Student: The target is a bacterial sulfur reductase: MPATTVYSVRVSIMSSPATEAGMYAEAWRFIAMALAEPAADSTELISEQPYQPEWLTPALGELATVALDAWQGEHTRLFTFPAVCPPFASPFLEDGMLDGYRAGELERFYGQFDLAIQGLPADYLGTMAEFIGFFLEKDDTSAAADFYREYLADWLDRFCDCLEGHAEFTFYRELAGEIRRQARGLRP

The starting binder is a nanobody, numbered sequentially along its chain: QVQLQESGGGLVQAGGSLRLSCAASGTILSLSATGWYRQAPGKEREFVATILSSGKTFYADSVKGRFTISRDNAKNTVYLQMNSLKPEDTAVYYCAVVNRRLDNKQYWGQGTQVTVSS

Folding the sequences together gives this model.
Amino acid sequence: MPATTVYSVRVSIMSSPATEAGMYAEAWRFIAMALAEPAADSTELISEQPYQPEWLTPALGELATVALDAWQGEHTRLFTFPAVCPPFASPFLEDGMLDGYRAGELERFYGQFDLAIQGLPADYLGTMAEFIGFFLEKDDTSAAADFYREYLADWLDRFCDCLEGHAEFTFYRELAGEIRRQARGLRP
Amino acid sequence: QVQLQESGGGLVQAGGSLRLSCAASGTILSLSATGWYRQAPGKEREFVATILSSGKTFYADSVKGRFTISRDNAKNTVYLQMNSLKPEDTAVYYCAVVNRRLDNKQYWGQGTQVTVSS
Repeated sequence: MPATTVYSVRVSIMSSPATEAGMYAEAWRFIAMALAEPAADSTELISEQPYQPEWLTPALGELATVALDAWQGEHTRLFTFPAVCPPFASPFLEDGMLDGYRAGELERFYGQFDLAIQGLPADYLGTMAEFIGFFLEKDDTSAAADFYREYLADWLDRFCDCLEGHAEFTFYRELAGEIRRQARGLRP
Repeated sequence: QVQLQESGGGLVQAGGSLRLSCAASGTILSLSATGWYRQAPGKEREFVATILSSGKTFYADSVKGRFTISRDNAKNTVYLQMNSLKPEDTAVYYCAVVNRRLDNKQYWGQGTQVTVSS
């Protein structure tokens, strides 16, 4: 269990059944995979995921025949410093920083679940998405909603706005909408 | 040197069928992702179907259930079987391929015209 009381979670209202919570877990894992740097096998890996949103078929089918360098170039332009749409909380926060207590909480929290954050800030969206997936897989939707409120709610919509407005591949524009849809499922 | 040659286009009445072929040289389609795209006059190119090296297939919603993509590894050829054709299927059809184990570049054929009359 997390050592901190920041995640003291009152079981309140679940918006969905347990089977829907399991599918939401897979959707957040899909988001994490979709944000990762593409490699030669990325199309196959994405196509093998349990979560397959309807928009994925044309987007992934098209992406599968794009040269990997072109896909990687778009990924780098969007997400790698100096990124057009950095997938981190701090660039979108008013002070440009996640406070030191919250950053430390995230790092300790991730350590409890053996999540690797090597070379990435604690506020990386991909890691946060994996963490939400862990909570939802265990049917702990209250913990997932509290994590969203504490660490994502203040900035995630602005990231999605950026991605939707600047992405040149349909895959990434649709991903912005997917992130919004899944985030709505975590709101009370 | 990768070369793709589409064939099988033509004029067909609505409700009819055509089979397009994309024969490849200089790459191995069983190790590649191969897709069919189409472009009607005045419109942007759109995705039709893809077959992955694993054999898994993807279809655009507008063709799902009517079109089938397949691959013959011995002939190094990908096919698009088009059934129940509609006038809105009228376009130039292109095949595209990426072999991520070879040079990781995208190659296109010259295109083949499909015209569906009402």

How does it sit?

Tutor: It lies across the helices and loops between target Ala40 and Trp71. Binder Phe47 and Phe58 pack around target Gly61, and binder Tyr37 hydrogen-bonds to target Thr65 and the Glu62 backbone. CDR2 meets target Glu44 and Ser47, while Arg100 of CDR3 reaches target Ala40, Thr43 and Trp71. All structures and binding outcomes here are computed, not measured.

Student: What does swapping binder Asn104 to Asp do?

Tutor: The variant is predicted to bind far better and becomes the incumbent, the design that further swaps build on. Asn104 only rested against target Leu68. Asp keeps that contact, adds target Ala67, and hydrogen-bonds to the backbone of Leu68 and Asp69. Binder Arg100 also gains contact with target Leu68. The carboxylate probably suits the exposed backbone NH groups where a helix begins.

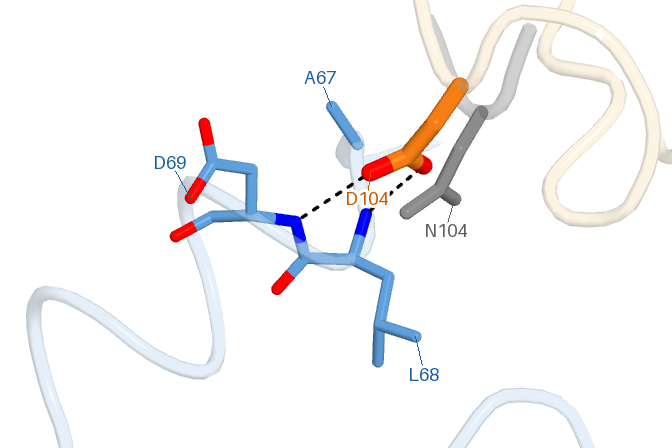
Asn104 to Asp beside target Ala67, Leu68 and Asp69, with the old side chain gray, the new one orange and target residues blue. The close-ups each come from a single predicted structure, whose polar contacts are dashed; the text counts only contacts that most of the models share.

Student: What about binder Thr34 to Gln, Ser54 to Met and Lys56 to Arg?

Tutor: Predicted binding is far worse, so the incumbent stays. Ser54 and Lys56 hydrogen-bonded to target Glu44 and Ser47 respectively, while Thr34 grazed target Thr65. Larger side chains may disrupt those bonds, but the variant has no reliable placement, and no single swap can be blamed.

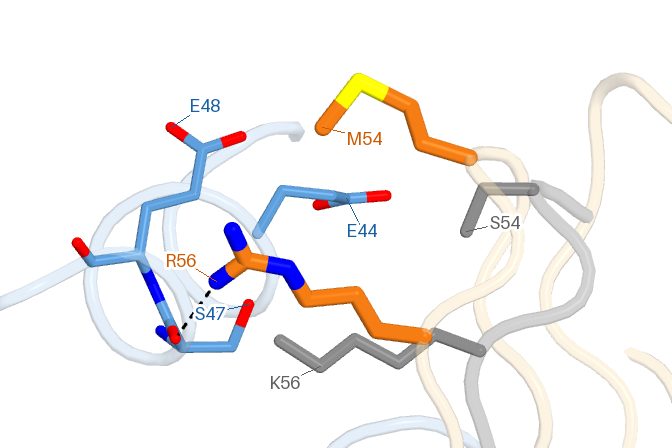
Lys56 to Arg and Ser54 to Met near target Glu44, Ser47 and Glu48.

Student: And binder Phe58 to Pro?

Tutor: It is expected to bind much worse. The ring covered target Ser47, Thr57, Leu60 and Gly61, and with proline no convincing complex forms. Proline probably cannot reach across that patch, and it may distort the binder's strand.

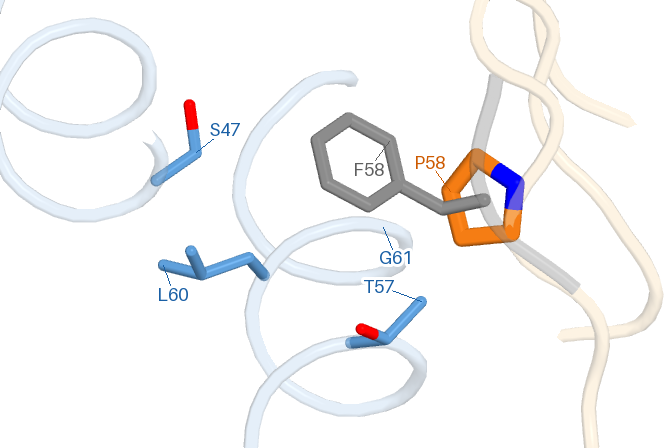
Phe58 to Pro with target Ser47, Thr57, Leu60 and Gly61.

Student: How does binder Thr50 to Leu fare?

Tutor: Far worse, by prediction. Thr50 sat against target Gly61 and hydrogen-bonded to its backbone. Leucine lacks the hydroxyl and may be too large for so close an approach, though its own position is uncertain.

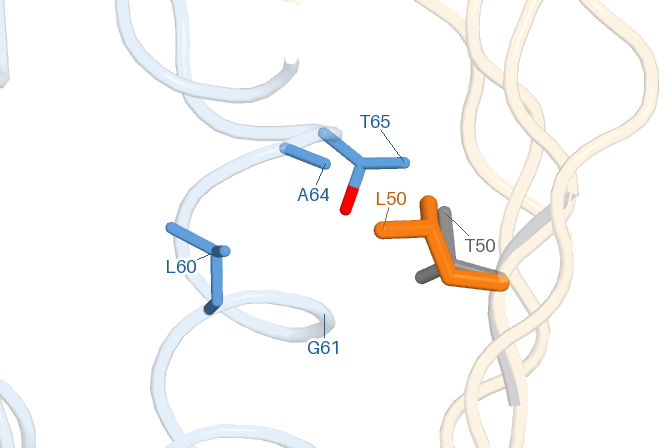
Thr50 to Leu, laid onto the incumbent's pose, near target Leu60, Gly61, Ala64 and Thr65.

Student: Suppose the binder takes Leu52 to Tyr, Phe58 to Pro and Asp104 to Glu.

Tutor: Modelled binding is again much worse, with no dependable pose. The proline was damaging alone and could account for this. That leaves open whether Tyr can replace Leu52 against target Thr43 and Glu44, or Glu can keep Asp104's bonds to the target backbone.

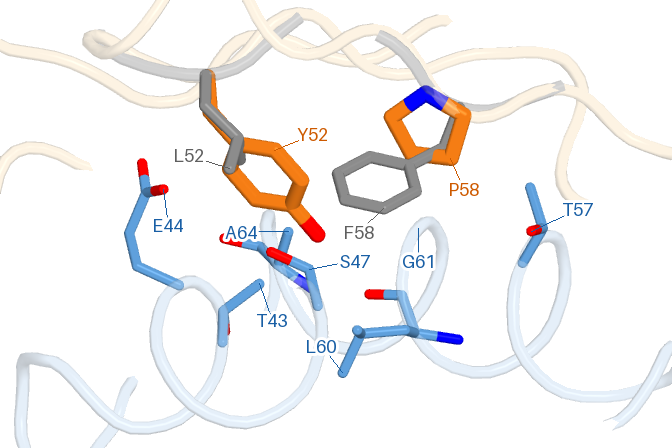
Leu52 to Tyr and Phe58 to Pro, laid onto the incumbent's pose, near target Thr43, Glu44, Thr57 and Leu60.

Student: What comes of binder Ser54 to Asn with Tyr59 to Pro?

Tutor: This pair is predicted to bind better, and both swaps join the incumbent. Ser54 hydrogen-bonded to target Glu44, whereas the longer Asn bonds to Ser47 and Glu48, a turn along that helix. Tyr59 only brushed target Thr57 and Pro58, while the new proline settles against Thr57.

Elsewhere, binder Ser53 regains a hydrogen bond to target Glu44 as binder Leu52 loses touch with that residue. Binder Lys56 now meets target Glu48, and binder Arg100 bonds to the backbone of target Ala64. Either swap, or both, could be responsible.

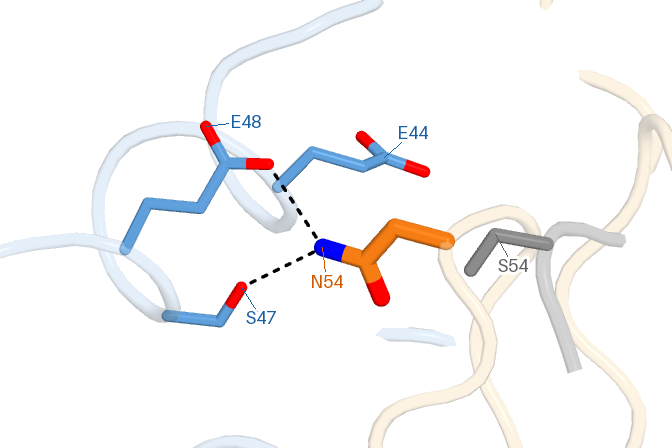
Ser54 to Asn beside target Glu44, Ser47 and Glu48.

Student: And binder Asp103 to Thr?

Tutor: Computed binding is far worse. Neither residue touches the target steadily, so direct contacts don't explain it. However, binder Arg100 loses its hydrogen bond to target Thr43, and binder Lys56 leaves target Glu48. Asp103 may help hold CDR3 in shape.

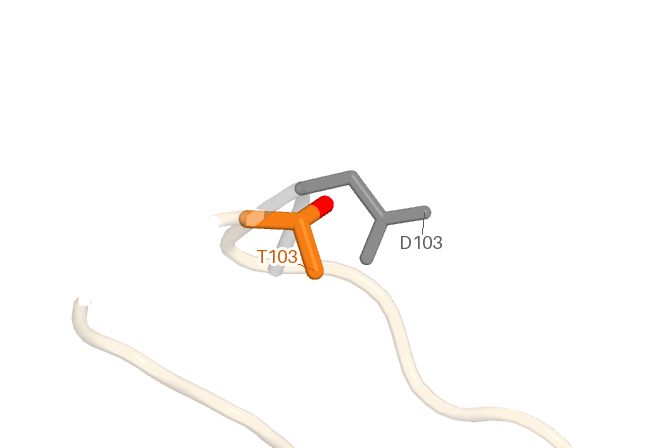
Asp103 to Thr, with no target residue close enough to draw.

Student: What about binder Phe58 to Asp plus Arg101 to Gln?

Tutor: That variant is predicted to bind far worse and cannot be placed with confidence. Asp would put a charge where the ring covered target Leu60 and Gly61, which is probably costly. Arg101's packing against target Ala40 may matter too.

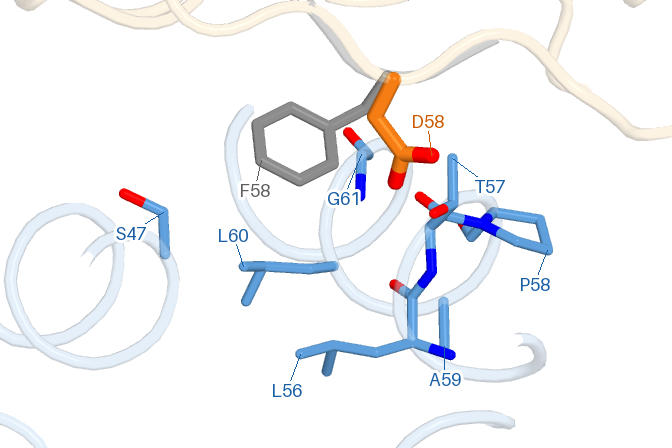
Phe58 to Asp, laid onto the incumbent's pose, near target Ser47, Thr57, Leu60 and Gly61.

Student: How about binder Ala33 to Asp with Phe58 to His?

Tutor: The prediction is much worse binding, without a trustworthy pose. Ala33 lay against target Ala64, and Phe58 against the patch around target Leu60. Both swaps make largely nonpolar contacts more polar, but their effects can't be separated here.

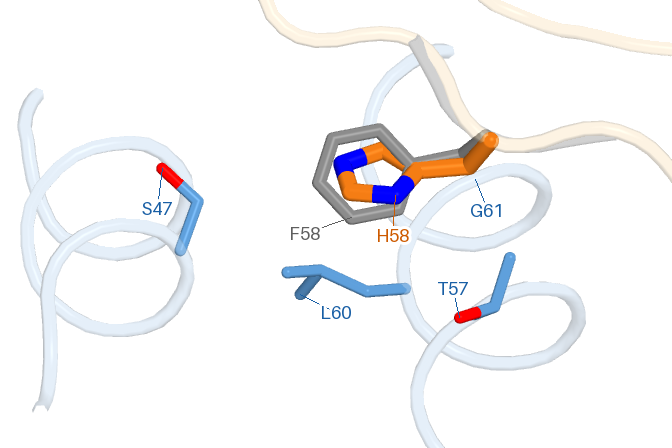
Phe58 to His, laid onto the incumbent's pose, near target Ser47, Thr57, Leu60 and Gly61.

Student: And binder Ala33 to Asp alone?

Tutor: It too is expected to bind far worse, and no clear pose emerges. The alanine-to-alanine contact with target Ala64 probably leaves little room for a carboxylate and the water it needs. Since this swap suffices, the previous variant says little about histidine at 58.

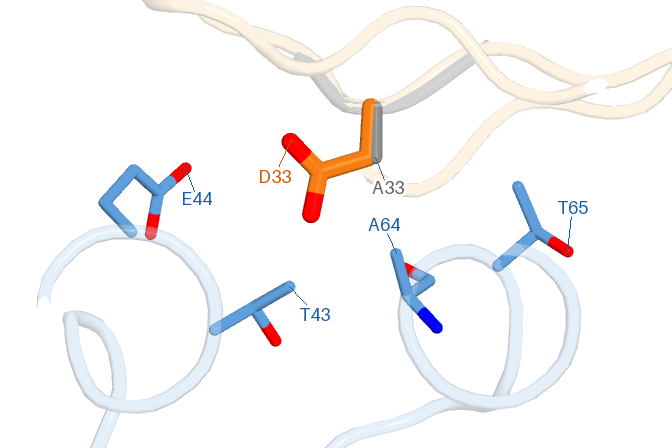
Ala33 to Asp, laid onto the incumbent's pose, near target Thr43, Glu44, Ala64 and Thr65.

Student: What happens with binder Ile28 to Thr, Phe58 to Leu and Lys105 to Thr?

Tutor: Predicted binding is better, and all three enter the incumbent. Leu58 gives up target Ser47 but still covers Thr57, Leu60 and Gly61, so the patch apparently needs no aromatic ring. Binder Lys56 trades its contact with target Glu48 for a hydrogen bond to the Ser47 backbone. Binder positions 28 and 105 make no lasting contact before or after, yet they could act indirectly, so leucine can't take sole credit.

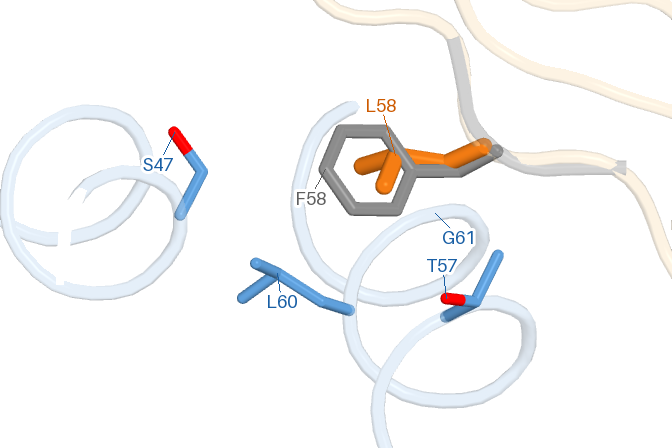
Phe58 to Leu with target Ser47, Thr57, Leu60 and Gly61.

Student: What of binder Gly35 to Thr, Pro59 to Phe and Asp104 to Met?

Tutor: Together they are modelled to bind far worse, with no settled pose. Methionine's side chain cannot reproduce Asp104's bonds to the backbone of target Leu68 and Asp69. The other swaps add bulk where Gly35 skimmed target Thr65 and Pro59 met target Thr57. Any of these could contribute.

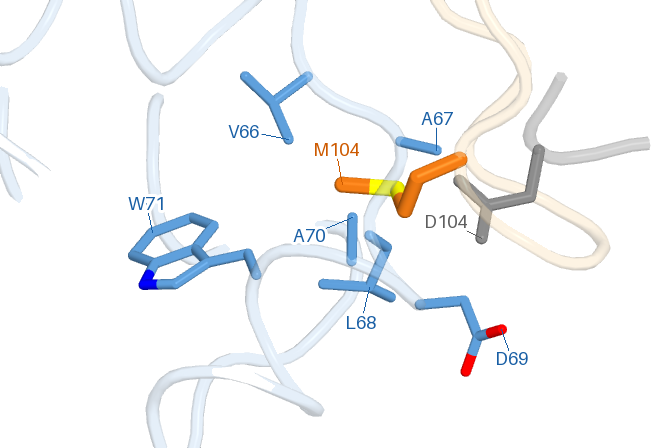
Asp104 to Met, laid onto the incumbent's pose, near target Ala67, Leu68 and Asp69.

Student: And binder Leu52 to His, Leu58 to Gly and Arg101 to Leu?

Tutor: Much worse binding is predicted. Leu52 touched target Thr43, Leu58 the patch around target Leu60, and Arg101 target Ala40. Removing the side chain at 58 is a plausible cause, but the swaps come together and the new arrangement is uncertain.

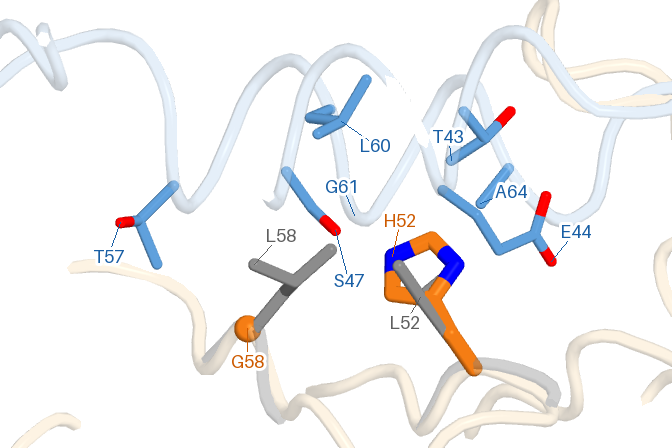
Leu52 to His and Leu58 to Gly, laid onto the incumbent's pose, near target Thr43, Thr57, Leu60 and Gly61.

Student: How do binder Asn54 to Ala and Arg100 to Gln turn out?

Tutor: They make computed binding far worse, and the pose shifts. Ala54 loses Asn's hold on target Glu44, Ser47 and Glu48. Arg100 packed against target Ala40, Ala64, Leu68 and Trp71, and hydrogen-bonded to Thr43 and the backbone of Leu63, Ala64 and Val66. Gln keeps only the Val66 bond and the Leu68 contact, probably because it is shorter and has fewer donors. Both losses may count.

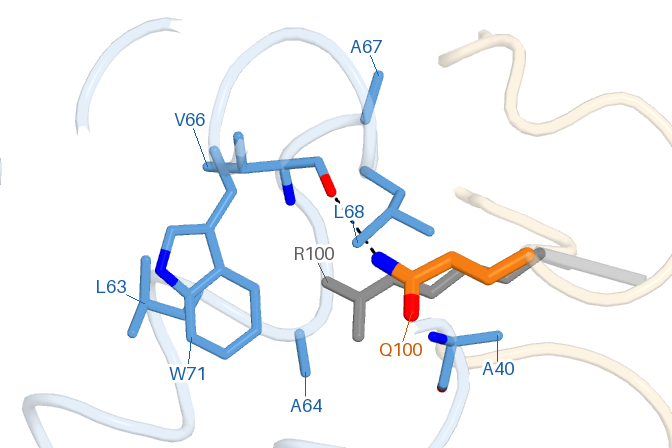
Arg100 to Gln among target Ala40, Leu63, Ala64, Val66, Leu68 and Trp71.

Student: What does binder Lys56 to Leu do?

Tutor: It is predicted to bind far worse. Lys56 hydrogen-bonded to the backbone of target Ser47, whereas Leu meets target Ile117 and Thr127 in a different pose. Lysine's bond, and its charge beside an acidic helix, may help locate the binder.

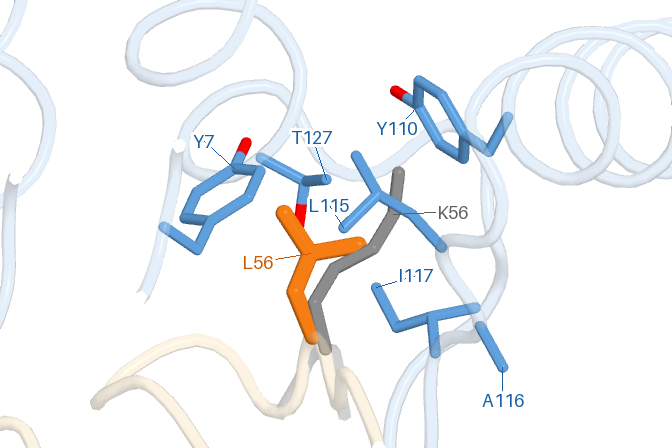
Lys56 to Leu, with the old binder laid onto the new pose, near target Ile117 and Thr127.

Student: Which design comes out best overall?

Tutor: The incumbent carrying Ile28 to Thr, Ser54 to Asn, Phe58 to Leu, Tyr59 to Pro, Asn104 to Asp and Lys105 to Thr. It is predicted to bind far better than the start, with a confidently modelled interface.

Its sequence is: QVQLQESGGGLVQAGGSLRLSCAASGTTLSLSATGWYRQAPGKEREFVATILSNGKTLPADSVKGRFTISRDNAKNTVYLQMNSLKPEDTAVYYCAVVNRRLDDTQYWGQGTQVTVSS

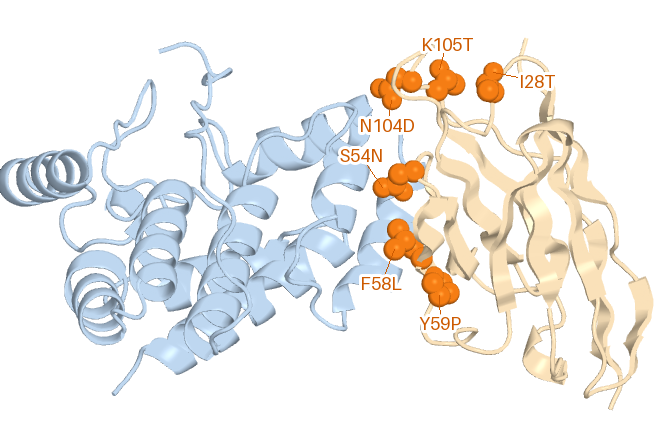
The final complex, with the target pale blue, the binder pale orange and side chains that differ from the start as orange spheres.

Student: So what does this target want from a binder?

Tutor: The predictions favor side chains that bond to its exposed backbone: binder Asp104 at target Leu68 and Asp69, the only gain traced to a single swap, and binder Arg100 around target Leu63 to Val66. Along the helix bearing target Gly61, they favor a small Ala33, a hydroxyl-bearing Thr50 and a nonpolar Leu or Phe at 58 on the binder, alongside its unvaried Tyr37 and Phe47. Facing target Glu44, Ser47 and Glu48, they favor polar donors such as binder Ser53, Asn54 and Lys56.

On the binder, they disfavor Asp at 33, Leu at 50 or 56, and Pro at 58. They also favor keeping Asp103 over Thr, even though neither steadily touches the target.